Designing a minibinder against chorismate mutase

The target is chorismate mutase from Rhodospirillaceae.

Target sequence: MTRPNTVSSYPAAKTARRCADMSEIRTEIDRLDRLIVPLLAERLNYVGQAAAYKPNRAEVVVHWRIEDVVTKVRALAVTENADPDTVERIYRGLIDASIAWEGRNYDRTRNDHR

Starting binder: SKEELKEEIADLKQQIKNFKEVIALVERFIKRLKKEGDPEAKESIKENEEILKKLKKLLKEVQAELAEVKAELAQ

Predicted complex (target, then binder):
């Protein structure tokens, strides 16, 4: 089989299908968001747990670890036929938000005024 | 059809470009980690070396697919 029976102007990710209209597209995105948000919550929980193992706030940011994560997600992106530059941009935003959240948790647990 | 084959060729060429760029990135990152010598990065080096092997294997598969589609278009 040389071609799927879908109309696509861009290569599809391995797990996506071509949709017929905007209503179908919105439905698929909403479904994916319901899957993504719980995974983000779980990831943030592990990021929050890491604060207990850091002796000071300066160690919240580990530059080689950030680049290790970015390298791995770019590799995953190409295996899924997704644009690795776009995936990196998303993940750098996720990492920045996660570090800020970890910092607030670190400050709250260490500098709690109560 | 010829137009569908041309679209597939364009997709495969973009995939190959992306694989090559990420392979180069992984190679540079491994080299940097080894040069810096942080003992906490030893497992990352091993993991990235395994990723590199997988990416190179997949790149060869995509390149072979491109050659097959190009040959089909030429018929």
């Amino acid at each position: 089989m040389t071609r799927p029976n879908t109309v696509s102007s861009y290569p599809a990710a391995k797990t996506a299908r071509r949709c017929a209209d905007m209503s179908e597209i919105r439905t698929e995105i909403d479904r994916l968001d319901r899957l993504i948000v719980p995974l983000l919550a779980e990831r943030l929980n592990y990021v929050g747990q890491a604060a207990a193992y850091k002796p000071n706030r300066a160690e919240v940011v580990v530059h080689w670890r950030i680049e290790d994560v970015v390298t791995k997600v770019r590799a995953l992106a190409v295996t899924e036929n997704a644009d690795p530059d776009t995936v990196e941009r998303i993940y750098r935003g996720l990492i920045d938000a996660s570090i800020a959240w970890e910092g607030r948790n670190y400050d709250r647990t260490r500098n709690d005024h109560r | 059809s010829k137009e569908e084959l041309k679209e597939e060729i364009a997709d495969l060429k973009q995939q190959i470009k992306n694989f090559k760029e990420v392979i180069a990135l992984v190679e540079r990152f491994i080299k940097r980690l080894k040069k810096e010598g942080d003992p906490e990065a030893k497992e990352s080096i091993k993991e990235n070396e395994e990723i590199l092997k997988k990416l190179k294997k997949l790149l060869k598969e995509v390149q072979a697919e491109l050659a097959e589609v190009k040959a089909e278009l030429a018929q």

None of these binders has been made or tested, so every structure and binding effect is a computed prediction.

Trial 1 mutates the starting binder with D11A/E50A/E61Q. D11, in helix 1, grazes target P11 and N81, while E50 and E61, in helix 2, have no lasting target contact. There is reason to expect that these mutations make binding neither stronger nor weaker. None of the new residues engages the target, and the three lost charges seem dispensable. The starting design remains the current lead.

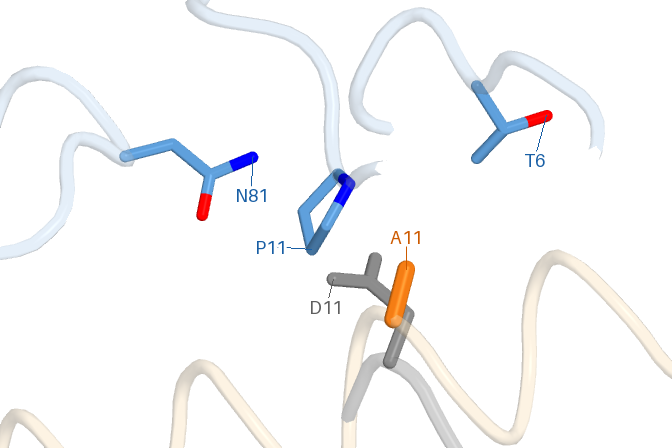
D11A near target T6, P11 and N81, with the old side chain gray, the new one orange and target residues blue. These views use one predicted model apiece and draw its polar contacts as dashes; the text goes by what most predictions agree on, which may be fewer bonds.

Trial 2 makes D38E in the loop between the binder's helices, where D38 brushes target W64. What D38E produces is essentially unaltered predicted binding. The longer acid loses that faint contact, which probably contributed little, and is not kept.

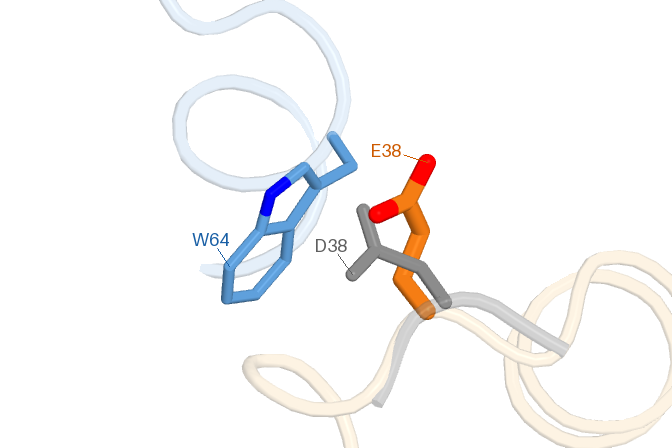
D38E near target W64.

Trial 3 is E7W/N48W/I51W. Binder E7 skims target S8, while on helix 2 N48 hydrogen-bonds to target D68 and I51 rests against target K72. The predicted call: far worse. No reliable bound arrangement emerges, so there are no new contacts to read. Bulky tryptophans may crowd the interface, and N48's polar side chain is gone, but no single mutation can be blamed. The set is dropped.

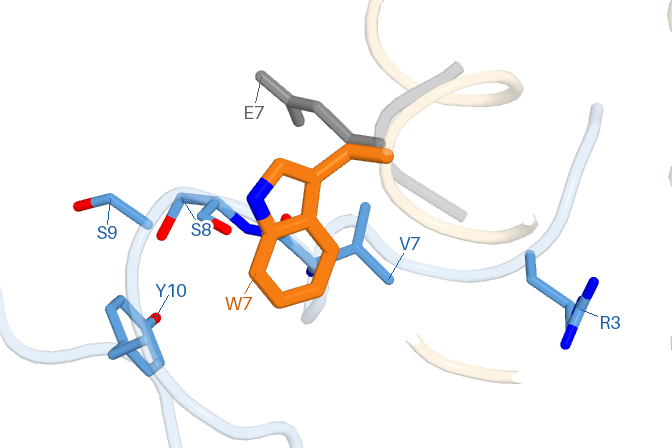
E7W near target R3, V7, S8, S9 and Y10.

Trial 4 is E8M/A41K/L55S. Binder E8 forms a salt bridge with target R3, A41 lies against target W64, and L55 against target A75. There is reason to expect that binding stays about the same. K41 still meets W64, but M8 and S55 have no stable partners. Along binder helix 1, N18 gains target V78 and L25 gains target T71 and R74, while V22 loses target P84. Gains may offset losses, and the current lead stands.

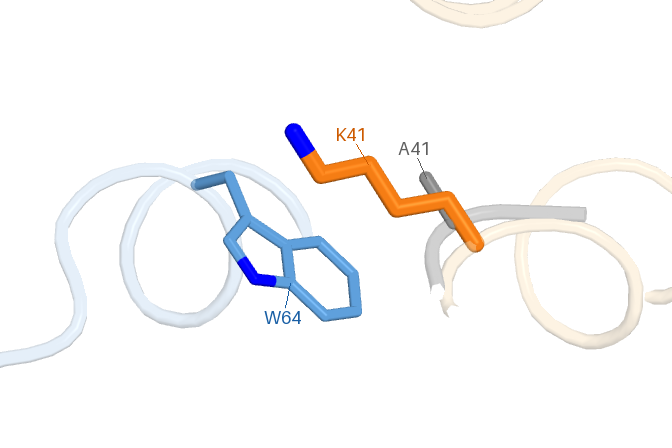
A41K beside target W64.

Trial 5 takes E8M alone, replacing the binder's partner for target R3. What it produces is little change in predicted binding. Methionine finds no lasting contact, so the salt bridge appears expendable, as exposed ion pairs often are. The mutation is not kept.

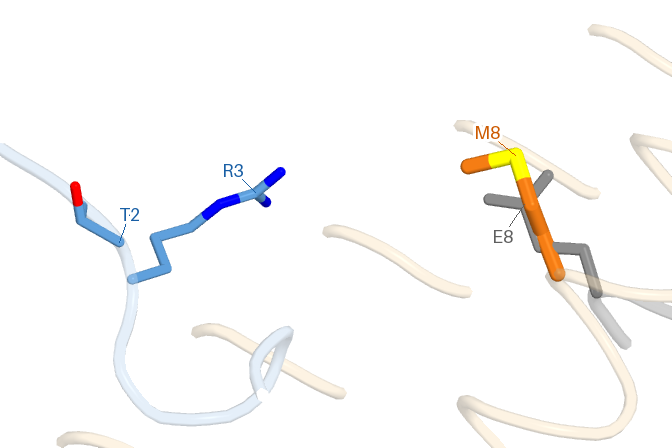
E8M near target T2 and R3.

Trial 6 makes R32Q in helix 1, where the arginine only grazes target E67. The predicted call: no real difference. Q32 makes no regular contact, suggesting that these opposite charges were never a useful pair. R32 stays.

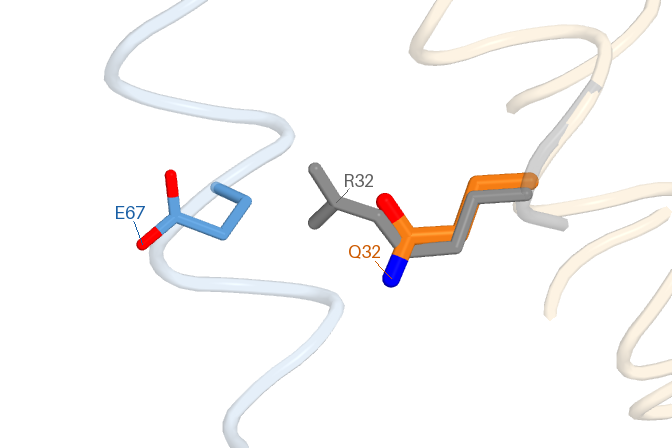
R32Q near target E67.

Trial 7 makes A41Q, changing the small helix 2 residue that lies against target W64. There is reason to expect that A41Q makes binding stronger. Q41 still packs on the tryptophan, and binder E40 joins it as binder S44 loses its packing there. A longer side chain may cover the broad ring better, although lysine brought no net gain alongside the other mutations of trial 4. This design becomes the current lead.

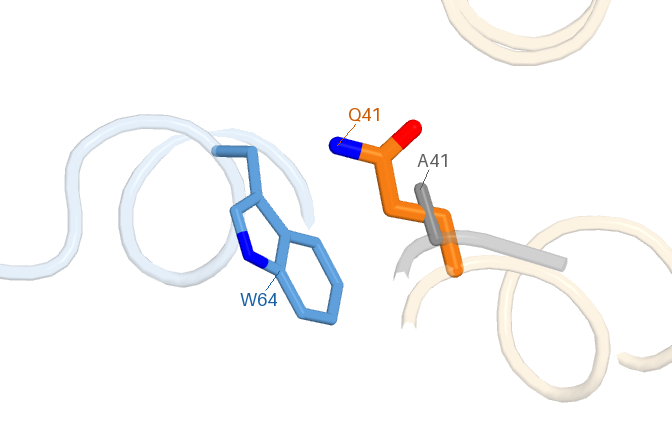
A41Q beside target W64.

Trial 8 makes Q15R in helix 1, where the glutamine leans on target N81. What Q15R produces is about the same predicted binding. Arginine keeps the contact and adds a hydrogen bond to N81, perhaps worth little because water competes for the same groups. It is not adopted.

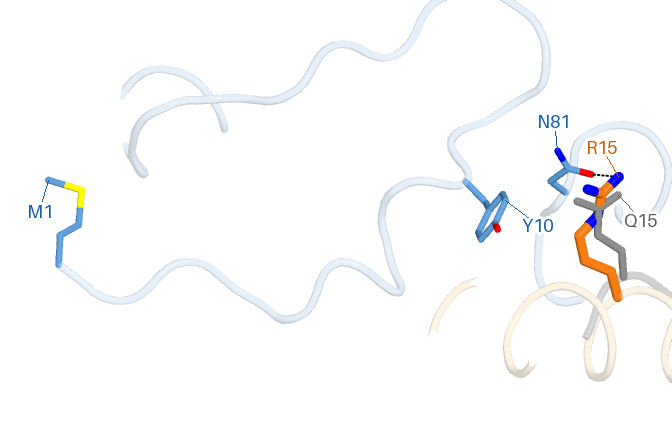
Q15R near target M1, Y10 and N81.

Trial 9 returns to the binder's loop with D38L. In the current lead, D38 has no lasting target contact. The predicted call: no difference to speak of. Leucine finds no partner either, and binder E40 slips off target W64. A hydrophobic group presumably needs a surface to bury against, so D38 stays.

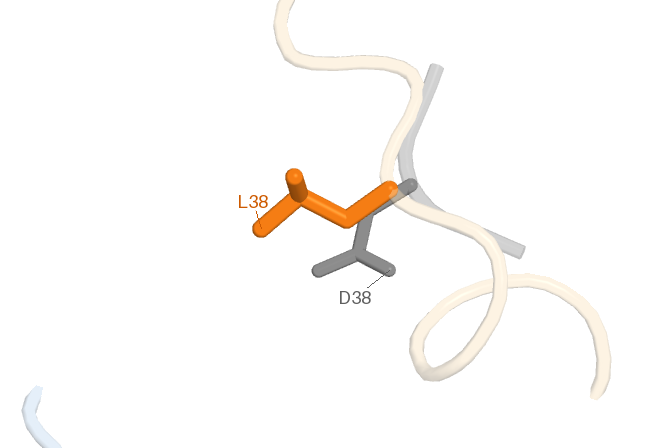
D38L, with no target residue close enough to draw.

Trial 10 is E8Q/Q41M/I51W. These binder positions hold the salt bridge to target R3, the packing on target W64 and the packing on target K72, respectively. There is reason to expect that the combination makes binding far weaker. The binder has no dependable placement on the target, and the set is discarded. I51W, shared with trial 3, is the natural suspect, though neither trial isolates it.

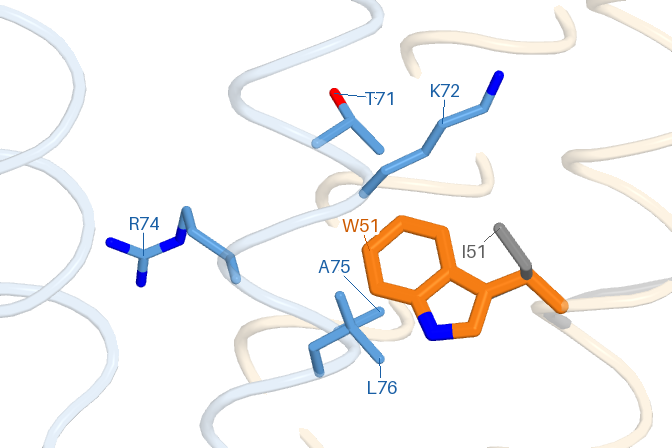
I51W, with the variant laid onto the earlier design's pose, near target T71, K72, R74, A75 and L76.

Trial 11 changes helix 1 with N18E/F19V/L25M. Binder N18 touches target P84, F19 touches target V78, and L25 touches target R74. What the trio produces is weaker predicted binding. Those contacts survive and M25 adds target T71, but E18 sits near the like charge of target D83, and binder L58 loses target T79. Repulsion and the smaller valine are both plausible costs. None of the three is kept.

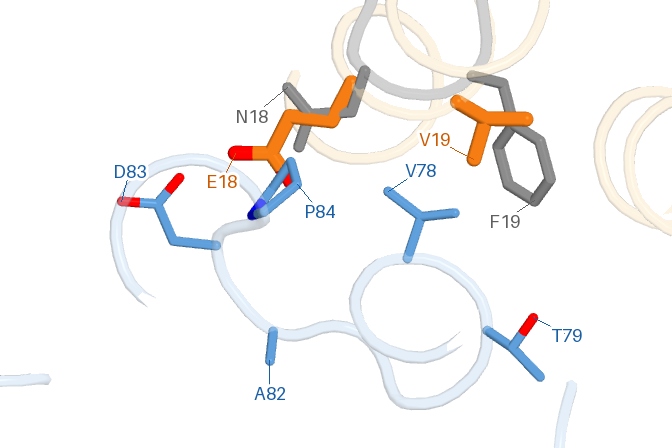
N18E and F19V near target V78, T79, A82, D83 and P84.

Trial 12 is F29H/L33M/E65Q. Binder F29, in helix 1, lies across target E67, D68 and T71, while L33 and E65 have no lasting contact in the current lead. The predicted call: better. H29 keeps all three partners and adds a hydrogen bond to D68, M33 grazes D68, and Q65 stays clear. Binder L25 gains target T71, while binder E47 loses its packing on target K72. A polar ring plausibly suits this acidic patch better than phenylalanine, but the gain belongs to the set. All three mutations enter the current lead.

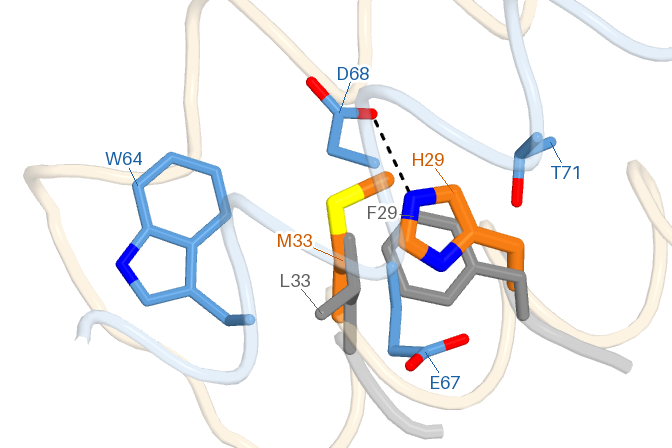
F29H and L33M near target W64, E67, D68 and T71.

Trial 13 makes I51F alone, at the helix 2 position that rests against target K72. There is reason to expect that I51F makes binding far weaker. The ring contacts target A75, L76 and T79 instead, while binder V22 loses target P84 and binder V26 loses target T71. An aromatic here seems too large and may lever helix 1 out of place, an explanation that also fits both I51W variants. Isoleucine stays.

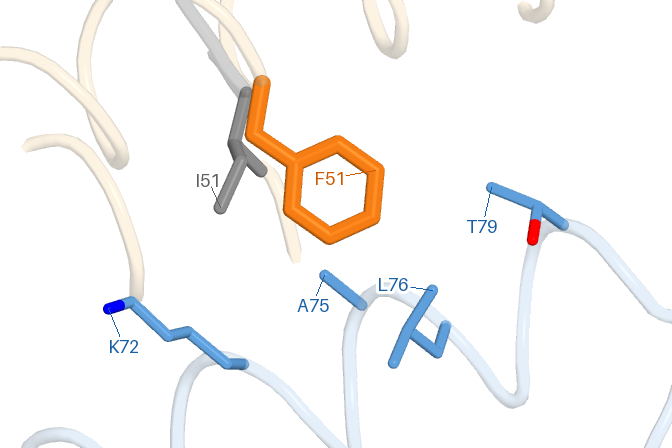
I51F near target K72, A75, L76 and T79.

Trial 14 makes E21S at a helix 1 position with no regular target partner. What E21S produces is practically unaltered predicted binding. Serine just brushes target R74, probably too lightly to matter, and is not kept.

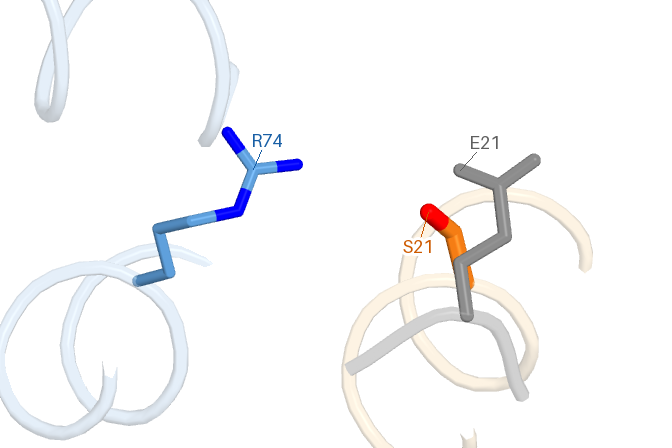
E21S near target R74.

Trial 15 is Q15R/A24G/E61Q. Binder Q15 leans on target N81, while A24 and E61 make no lasting contact. The predicted call: no clear difference. R15 again adds a hydrogen bond to N81 without evident benefit, and G24 and Q61 remain unengaged. The current lead is unchanged.

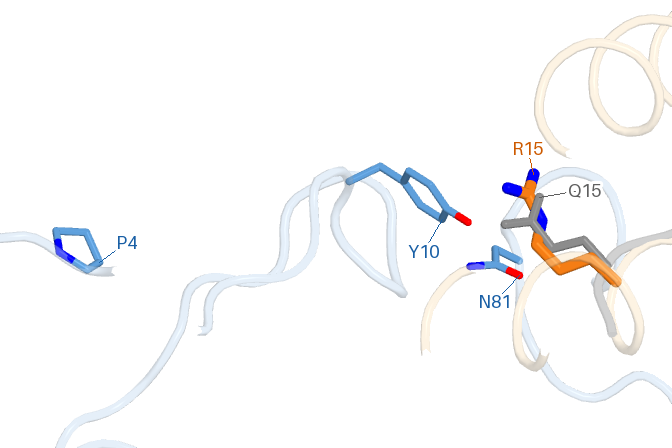
Q15R near target P4, Y10 and N81.

Trial 16 makes K57R in helix 2, where the lysine has no stable target contact. There is reason to expect that K57R leaves binding much as it is. Arginine keeps the charge and likewise finds no partner, so there is probably nothing to gain, and K57 stays.

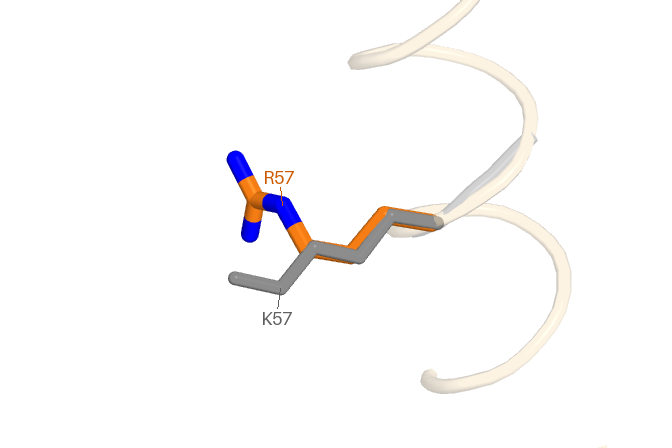
K57R, with no target residue close enough to draw.

The best design overall comes from trial 12 and carries F29H/L33M/A41Q/E65Q. Its interface is modelled with confidence, and it is predicted to bind better than the starting design.

Final binder: SKEELKEEIADLKQQIKNFKEVIALVERHIKRMKKEGDPEQKESIKENEEILKKLKKLLKEVQAQLAEVKAELAQ

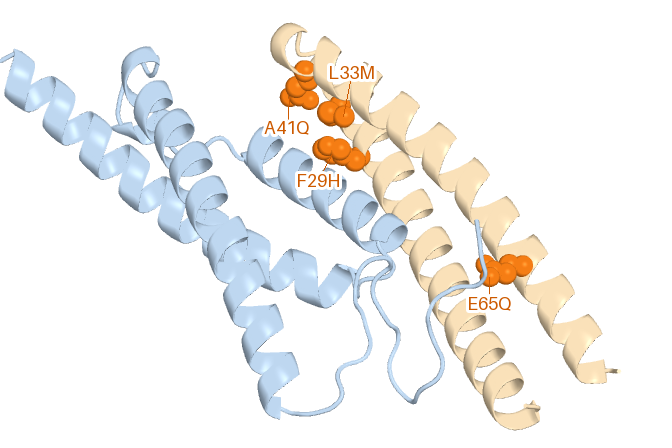
The final complex, with the target pale blue, the binder pale orange and side chains that differ from the start as orange spheres.

The predictions favor two binder helices fitted along the target's helical surface from W64 to P84. Binder F19, V22, L25 and V26 supply hydrophobic packing across target T71, R74, A75, V78 and P84, while binder I51, L55 and L58 cover target K72, A75 and T79. At the acidic end, the favored design offers target D68 hydrogen bonds from binder H29, S44 and N48, and binder E47 forms a salt bridge with target K72. Against target W64, glutamine at binder position 41 is favored over alanine, the only gain traced to a single mutation.

The predictions argue most strongly against an aromatic at binder position 51, where the compact, branched isoleucine fits. More tentatively, they disfavor an acid at position 18, near target D83, or a smaller residue at 19. Changes at the margins, including an extra hydrogen bond to target N81 or the loss of the salt bridge to target R3, are expected to matter little.